# Side-chain swaps in a minibinder against CheC

The target is CheC, a putative inhibitor of MCP methylation from Spirochaetales.

Target sequence: MQAKIINPFLAAAIALFKDTFGLEAVAGEIYAVQDQINHRWEISGVLGITGDHHGVVALRLPRVLADKMLHKSGVHTRDEHERQEMVNNMVGELTNIIAGNAANQFEDADIDISPPVVVLGAHHEIHWPRIAPVIGIPFRTPAGPFEVDVCLQ

Starting binder: MSLEIRLSDDGKPKFSVSPRYYFPGSLEKALKELRVKYGEPTVESRDGNNYVVRVPFESSRGNKYILRLRVTVDDDGDIDVNSLDLEPA

This is the structural model for those sequences.
Amino acid sequence: MQAKIINPFLAAAIALFKDTFGLEAVAGEIYAVQDQINHRWEISGVLGITGDHHGVVALRLPRVLADKMLHKSGVHTRDEHERQEMVNNMVGELTNIIAGNAANQFEDADIDISPPVVVLGAHHEIHWPRIAPVIGIPFRTPAGPFEVDVCLQ
Amino acid sequence: MSLEIRLSDDGKPKFSVSPRYYFPGSLEKALKELRVKYGEPTVESRDGNNYVVRVPFESSRGNKYILRLRVTVDDDGDIDVNSLDLEPA
């Protein structure tokens, strides 16, 4: 996968975390995502991209980071059920923002973005289309790690 | 807004578009620029724990699509995304 495709997602994630949450996100080494990797992702936002580029993008994070981000956004909740609903909604919207801002960086390209799907579970899996390598962009923040996975051509 | 998958008390999943929540601060400001319109999700088919869900939507550019989502919802409530396909409507 070419740097022209990856860098927009990297930049969008960094900007979102800084501008919205005051969190400095530092990118680690990008890698090809493989089966059997121990993962710490308890929640993922997953969406499709179509048009001049097509594929699937995911924002993946541990629940503890999502909870801290919700708190930093100023949301107060009455119980665990409400907190889970707000976390799920937030993760879906963050996925939209990252993908949308990344798509705006593709000059002279018409791109449409699907609704995100938010998936949960300590063992949830994403099966990627066989159209391109799946590239993981890992990040660290003071509040915890997250990753953006990109499978686009 | 997002497609929400929730496990009901009888173990069957429910598929819905999450309601619009309002967030304070800069997150709410960013959300005001999203203009994707979602239709009602429907379960197109089921085979055991495997579901095919159809979600019509209109992109911010006004193009109409069907999102076809294939998921497995296991007994523990973990959700595997098997495919996510976009088709022109």

All structures and binding effects here are computed predictions that only experiments could confirm.

## The binder's sheet and loops

Q: Would V55→I in the starting binder help or hurt the interaction?

A: Neither, really, by prediction. Neither side chain at this strand position keeps contact with the target. The starting design remains the parent, the best so far.

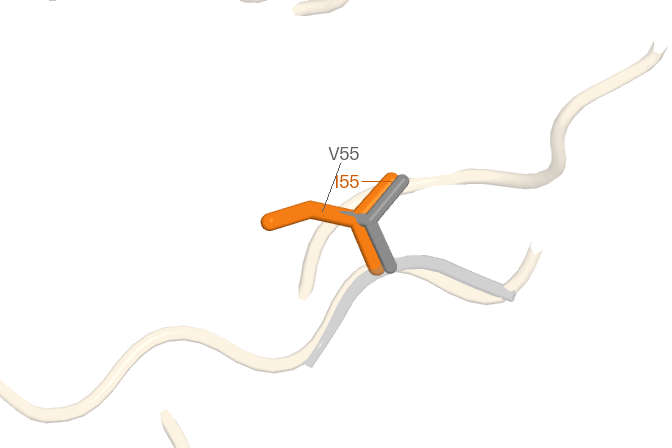
V55→I, with the old side chain gray and the new orange; target residues, blue in other close-ups, are too distant to draw. Here and below, any dashes link polar atoms that lie close in one sampled model; the discussion ignores those that don't recur across predictions.

Q: Any binding penalty from F57→L with I79→N?

A: Yes, a large predicted penalty, so both strand swaps are dropped. F57 covers target I113, S114 and P115, whereas leucine reaches only P115. Polar N79 loses isoleucine's contact with target V119, and the binder shifts. Reduced nonpolar packing at either site could be responsible.

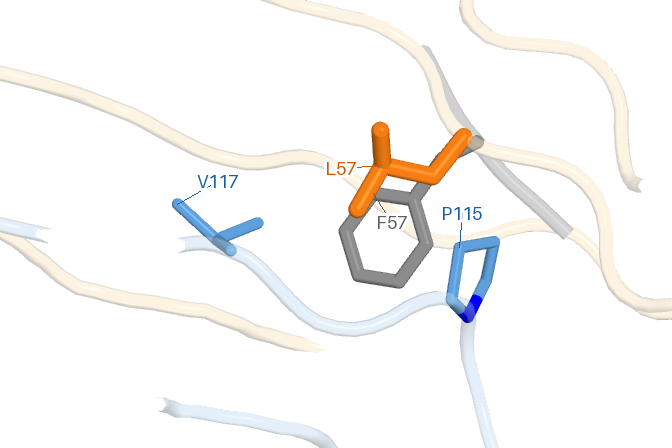
F57→L near target P115 and V117, with the old binder overlaid on the new pose.

Q: Does combining R6→F, F23→R, R61→D and V81→I weaken the interaction?

A: Yes, predicted binding weakens greatly, with no reliable bound arrangement. In the parent, which stays, loop residue F23 lies against target V75, M86 and M90, while R61 pairs with target D110 and D112. Putting charge in an oily patch and acid beside acids may both hurt. The strand swaps, at 6 near target E85 and 81 against target V119, cannot be judged separately.

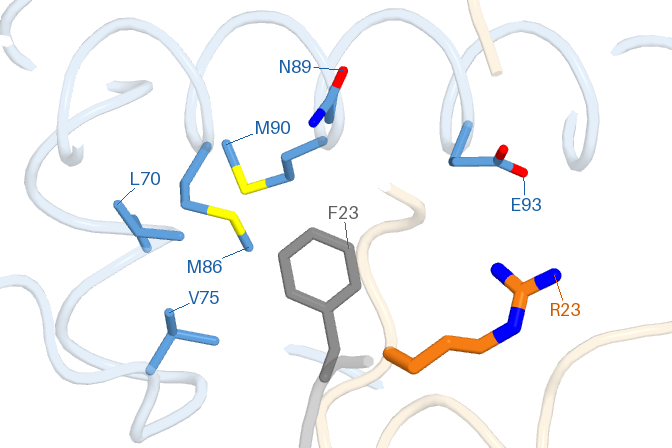
F23→R among target L70, V75, M86, N89, M90 and E93.

Q: Can you say whether Y38→M hurts or helps binding?

A: It helps in the model, and this variant becomes the parent. Both side chains rest on target P115 from a binder strand, so that contact does not explain the gain. Flexible methionine may let the binder settle: its I5 now meets target V117, and its M1 backbone hydrogen-bonds to target N96.

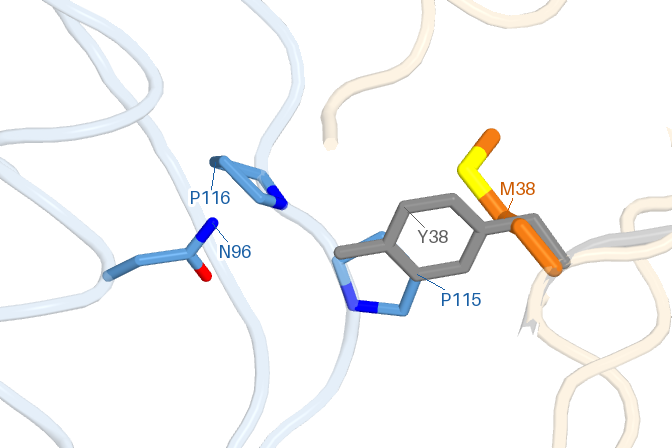
Y38→M beside target N96, P115 and P116.

Q: What do Y21→R, F23→R, F57→L and R61→D do to the strength of the complex?

A: They are predicted to weaken it severely, and the binder cannot be placed with confidence. The swaps remove the rings facing target M86 and P115 and put an acid near target D110 and D112. Any could contribute, and none is kept.

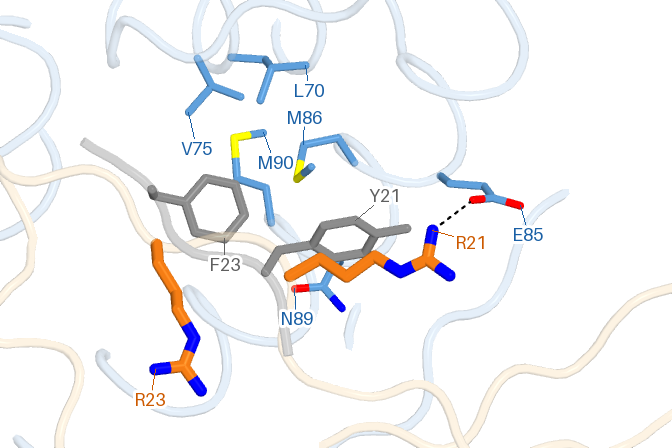
Y21→R and F23→R with target L70, V75, E85, M86, N89 and M90.

## The target's helical face

Q: Would M1→Q, F23→M, L27→K and L31→R help or hurt?

A: Neither, really: modelled binding is similar, and the parent stays. M23 trades the ring's partners for target T20, E93 and L94. Q1 loses backbone hydrogen bonds to target E93 and N96, and helix residues K27 and R31 give up leucine packing around target I97. New contacts from binder R6 and Y21 may compensate.

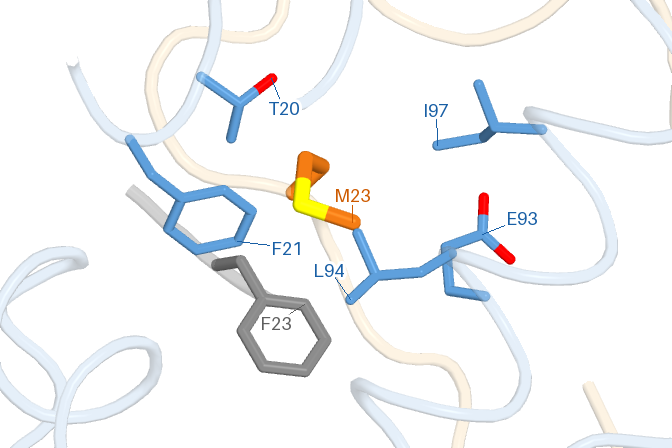
F23→M near target T20, F21, E93, L94 and I97, with the old binder overlaid on the new pose.

Q: Any binding penalty from F23→Y, L31→T, L34→Y and N82→D?

A: None; it's a predicted bonus, and all four enter the parent. Y23 keeps a ring against target M86 and M90 while hydrogen-bonding to their backbones and to N89. On the binder's helix, Y34 extends beyond leucine's partners, target N96 and I97, to hydrogen-bond with N101 and N104. T31 retains target E93 but loses I97, and position 82 still only grazes target H127. The tyrosines' mix of packing and polarity is a plausible cause, though neither is tested alone.

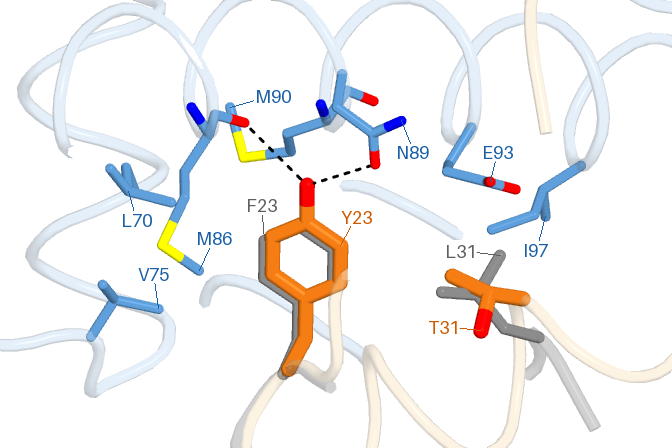
F23→Y and L31→T with target L70, V75, M86, N89, M90, E93 and I97.

## The target's strands, loops and neighboring helices

Q: Does M38→Q with L67→I weaken the interaction?

A: No, the computed interaction is essentially unaffected, and the parent stays. Both strand positions still touch target P115, and I67 adds target S114. Position 38 apparently does not require methionine.

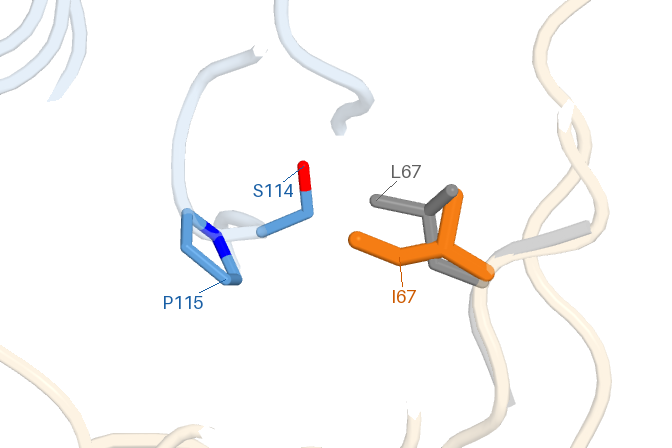
L67→I beside target S114 and P115.

Q: Do Y23→H, P24→H, T31→N and L86→N hurt or help binding?

A: They hurt predicted binding and are dropped. H23 loses tyrosine's packing and hydrogen bonds, and N31 only brushes target E93 and I97. H24 moves from target G74 and V75 to T20 and S73. Strand residue N86 hydrogen-bonds to target G48 and T50 but sheds most of leucine's packing. The new polar contacts seemingly cannot repay these losses.

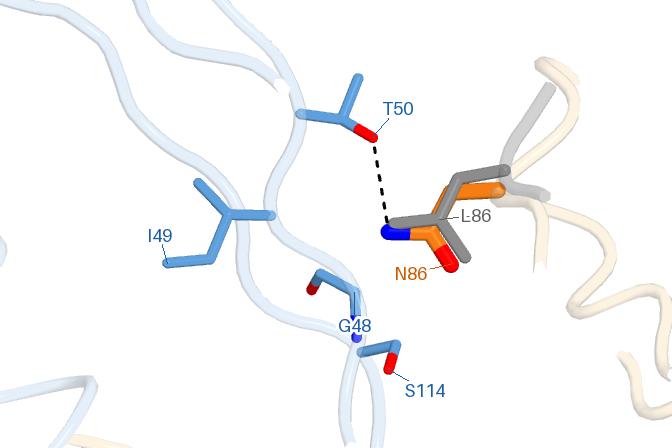
L86→N with target G48, I49, T50 and S114.

Q: What do N63→R and L69→Y do to the strength of the complex?

A: They strengthen it in the model, giving a new parent. N63 hydrogen-bonds to target D112, whereas the longer, positive arginine forms salt bridges with both D110 and D112. Y69, on the same strand, keeps leucine's contact with target V117, and binder S2 gains hydrogen bonds to target N89. Charge pairing is a likely contributor, but the swaps are not tested separately.

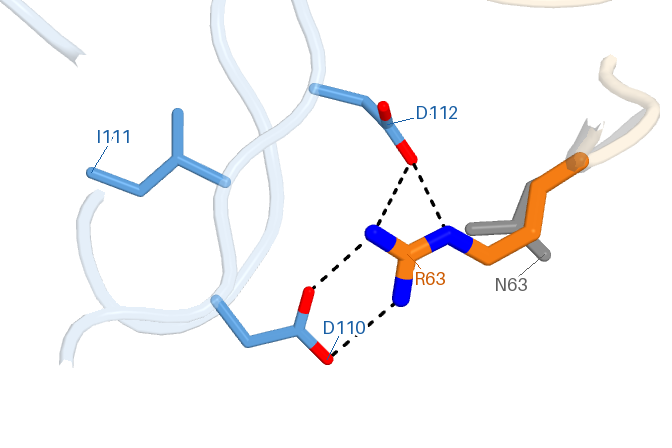
N63→R beside target D110, I111 and D112.

Q: Would R61→K help or hurt the interaction?

A: Neither, by prediction, so R61 stays. In this loop, lysine preserves arginine's hydrogen bond to the target I111 backbone and adds a salt bridge to target D110. That may add little because binder R63 already engages this acid.

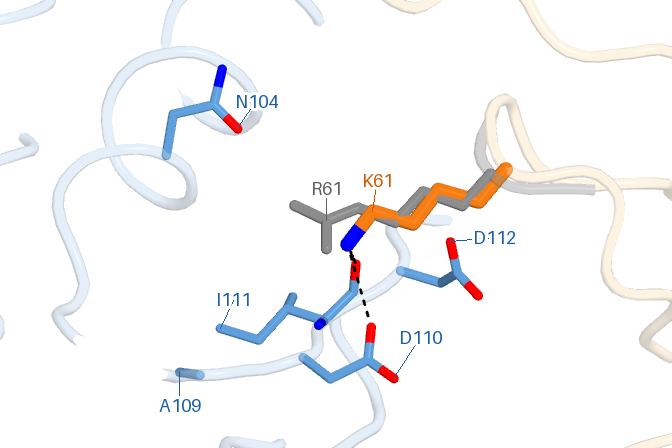
R61→K with target N104, A109, D110, I111 and D112.

Q: Any binding penalty from Y23→R, Y34→L, R63→N and V81→I?

A: Yes, a penalty is expected, and the parent stays. R23 finds no lasting partner, L34 loses the hydrogen bonds to target N101 and N104, and N63 exchanges salt bridges for a hydrogen bond to target D112. I81 preserves valine's contacts, making the other swaps likelier causes.

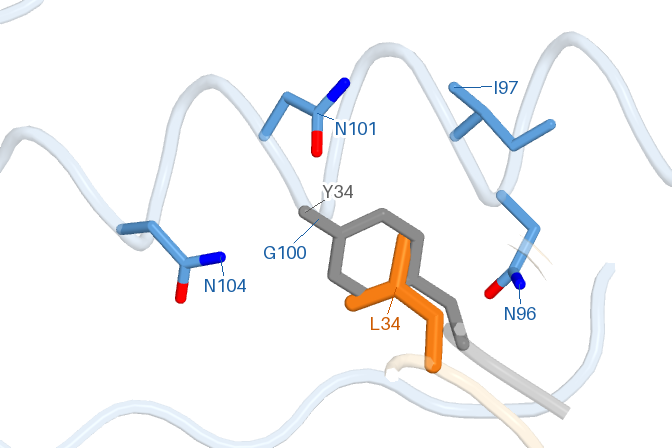
Y34→L with target N96, I97, G100, N101 and N104.

Q: Does L86→M weaken the interaction?

A: No, modelled binding hardly changes, and leucine stays. Methionine keeps target G48, T50 and S114 and also reaches I49, D112 and I113, while binder S2 loses its backbone hydrogen bond to target N89. Touching more residues need not improve a design.

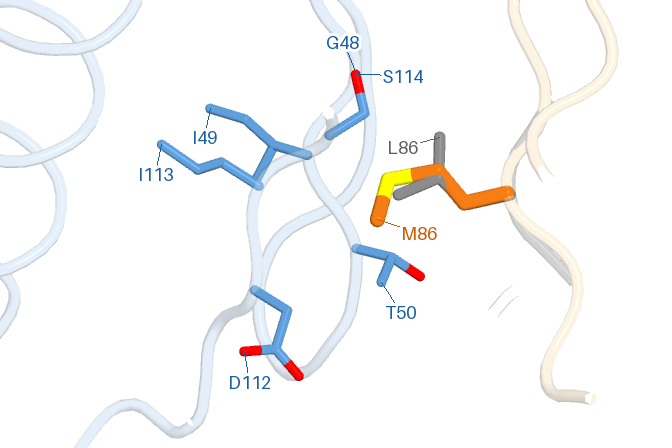
L86→M with target G48, I49, T50, D112, I113 and S114.

Q: Can you say whether P24→A with Y65→F hurts or helps binding?

A: Neither, in the model, so the parent stays. Alanine only skims target S73, G74 and V75, where proline sits snugly. F65 still lies against target T50 and D112 but loses the hydrogen bond to D112, suggesting that this hydroxyl is dispensable.

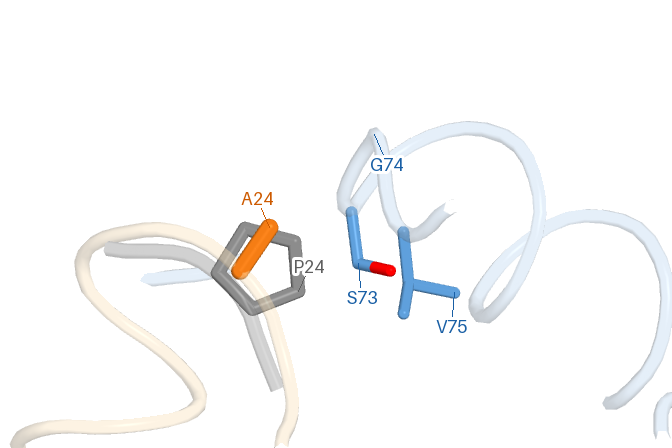
P24→A beside target S73, G74 and V75.

Q: What does L67→M do to the strength of the complex?

A: Nothing notable is predicted, and the swap is not kept. Both nonpolar side chains reach from the binder's strand to target S114 and P115, apparently serving equally well.

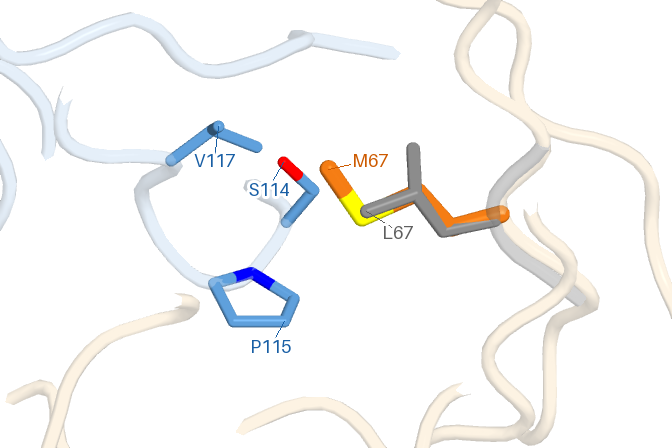
L67→M near target S114, P115 and V117.

## The whole interface

The best design carries F23→Y, L31→T, L34→Y, Y38→M, N63→R, L69→Y and N82→D. Its predicted binding is far better than the starting binder's, and its interface is modelled with confidence.

Final binder: MSLEIRLSDDGKPKFSVSPRYYYPGSLEKATKEYRVKMGEPTVESRDGNNYVVRVPFESSRGRKYILRYRVTVDDDGDIDVDSLDLEPA

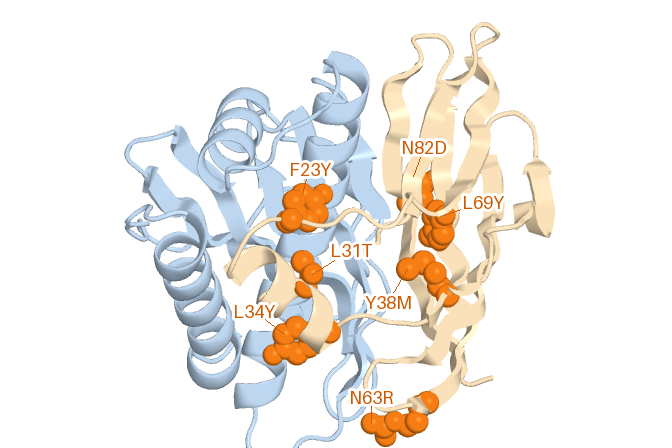
The final complex, with the target pale blue, the binder pale orange and side chains that differ from the start as orange spheres.

Against the target's helices, the predictions favor rings that also hydrogen-bond: binder Y23 by target M86 and M90, and binder Y34 by target N101 and N104. Beside target D110 and D112, they favor positive side chains at binder 61 and 63. These preferences are inferred from grouped swaps; only methionine over tyrosine at 38 is an isolated gain.

The favored designs also keep nonpolar packing from binder F57, L67, I79 and L86, and backbone pairing of binder L3 with target P116 and V118 and of binder V81 with target E125 and H127. The predictions disfavor combinations that put arginine or histidine at binder 23, an acid at 61, leucine at 57, or asparagine at 79 or 86.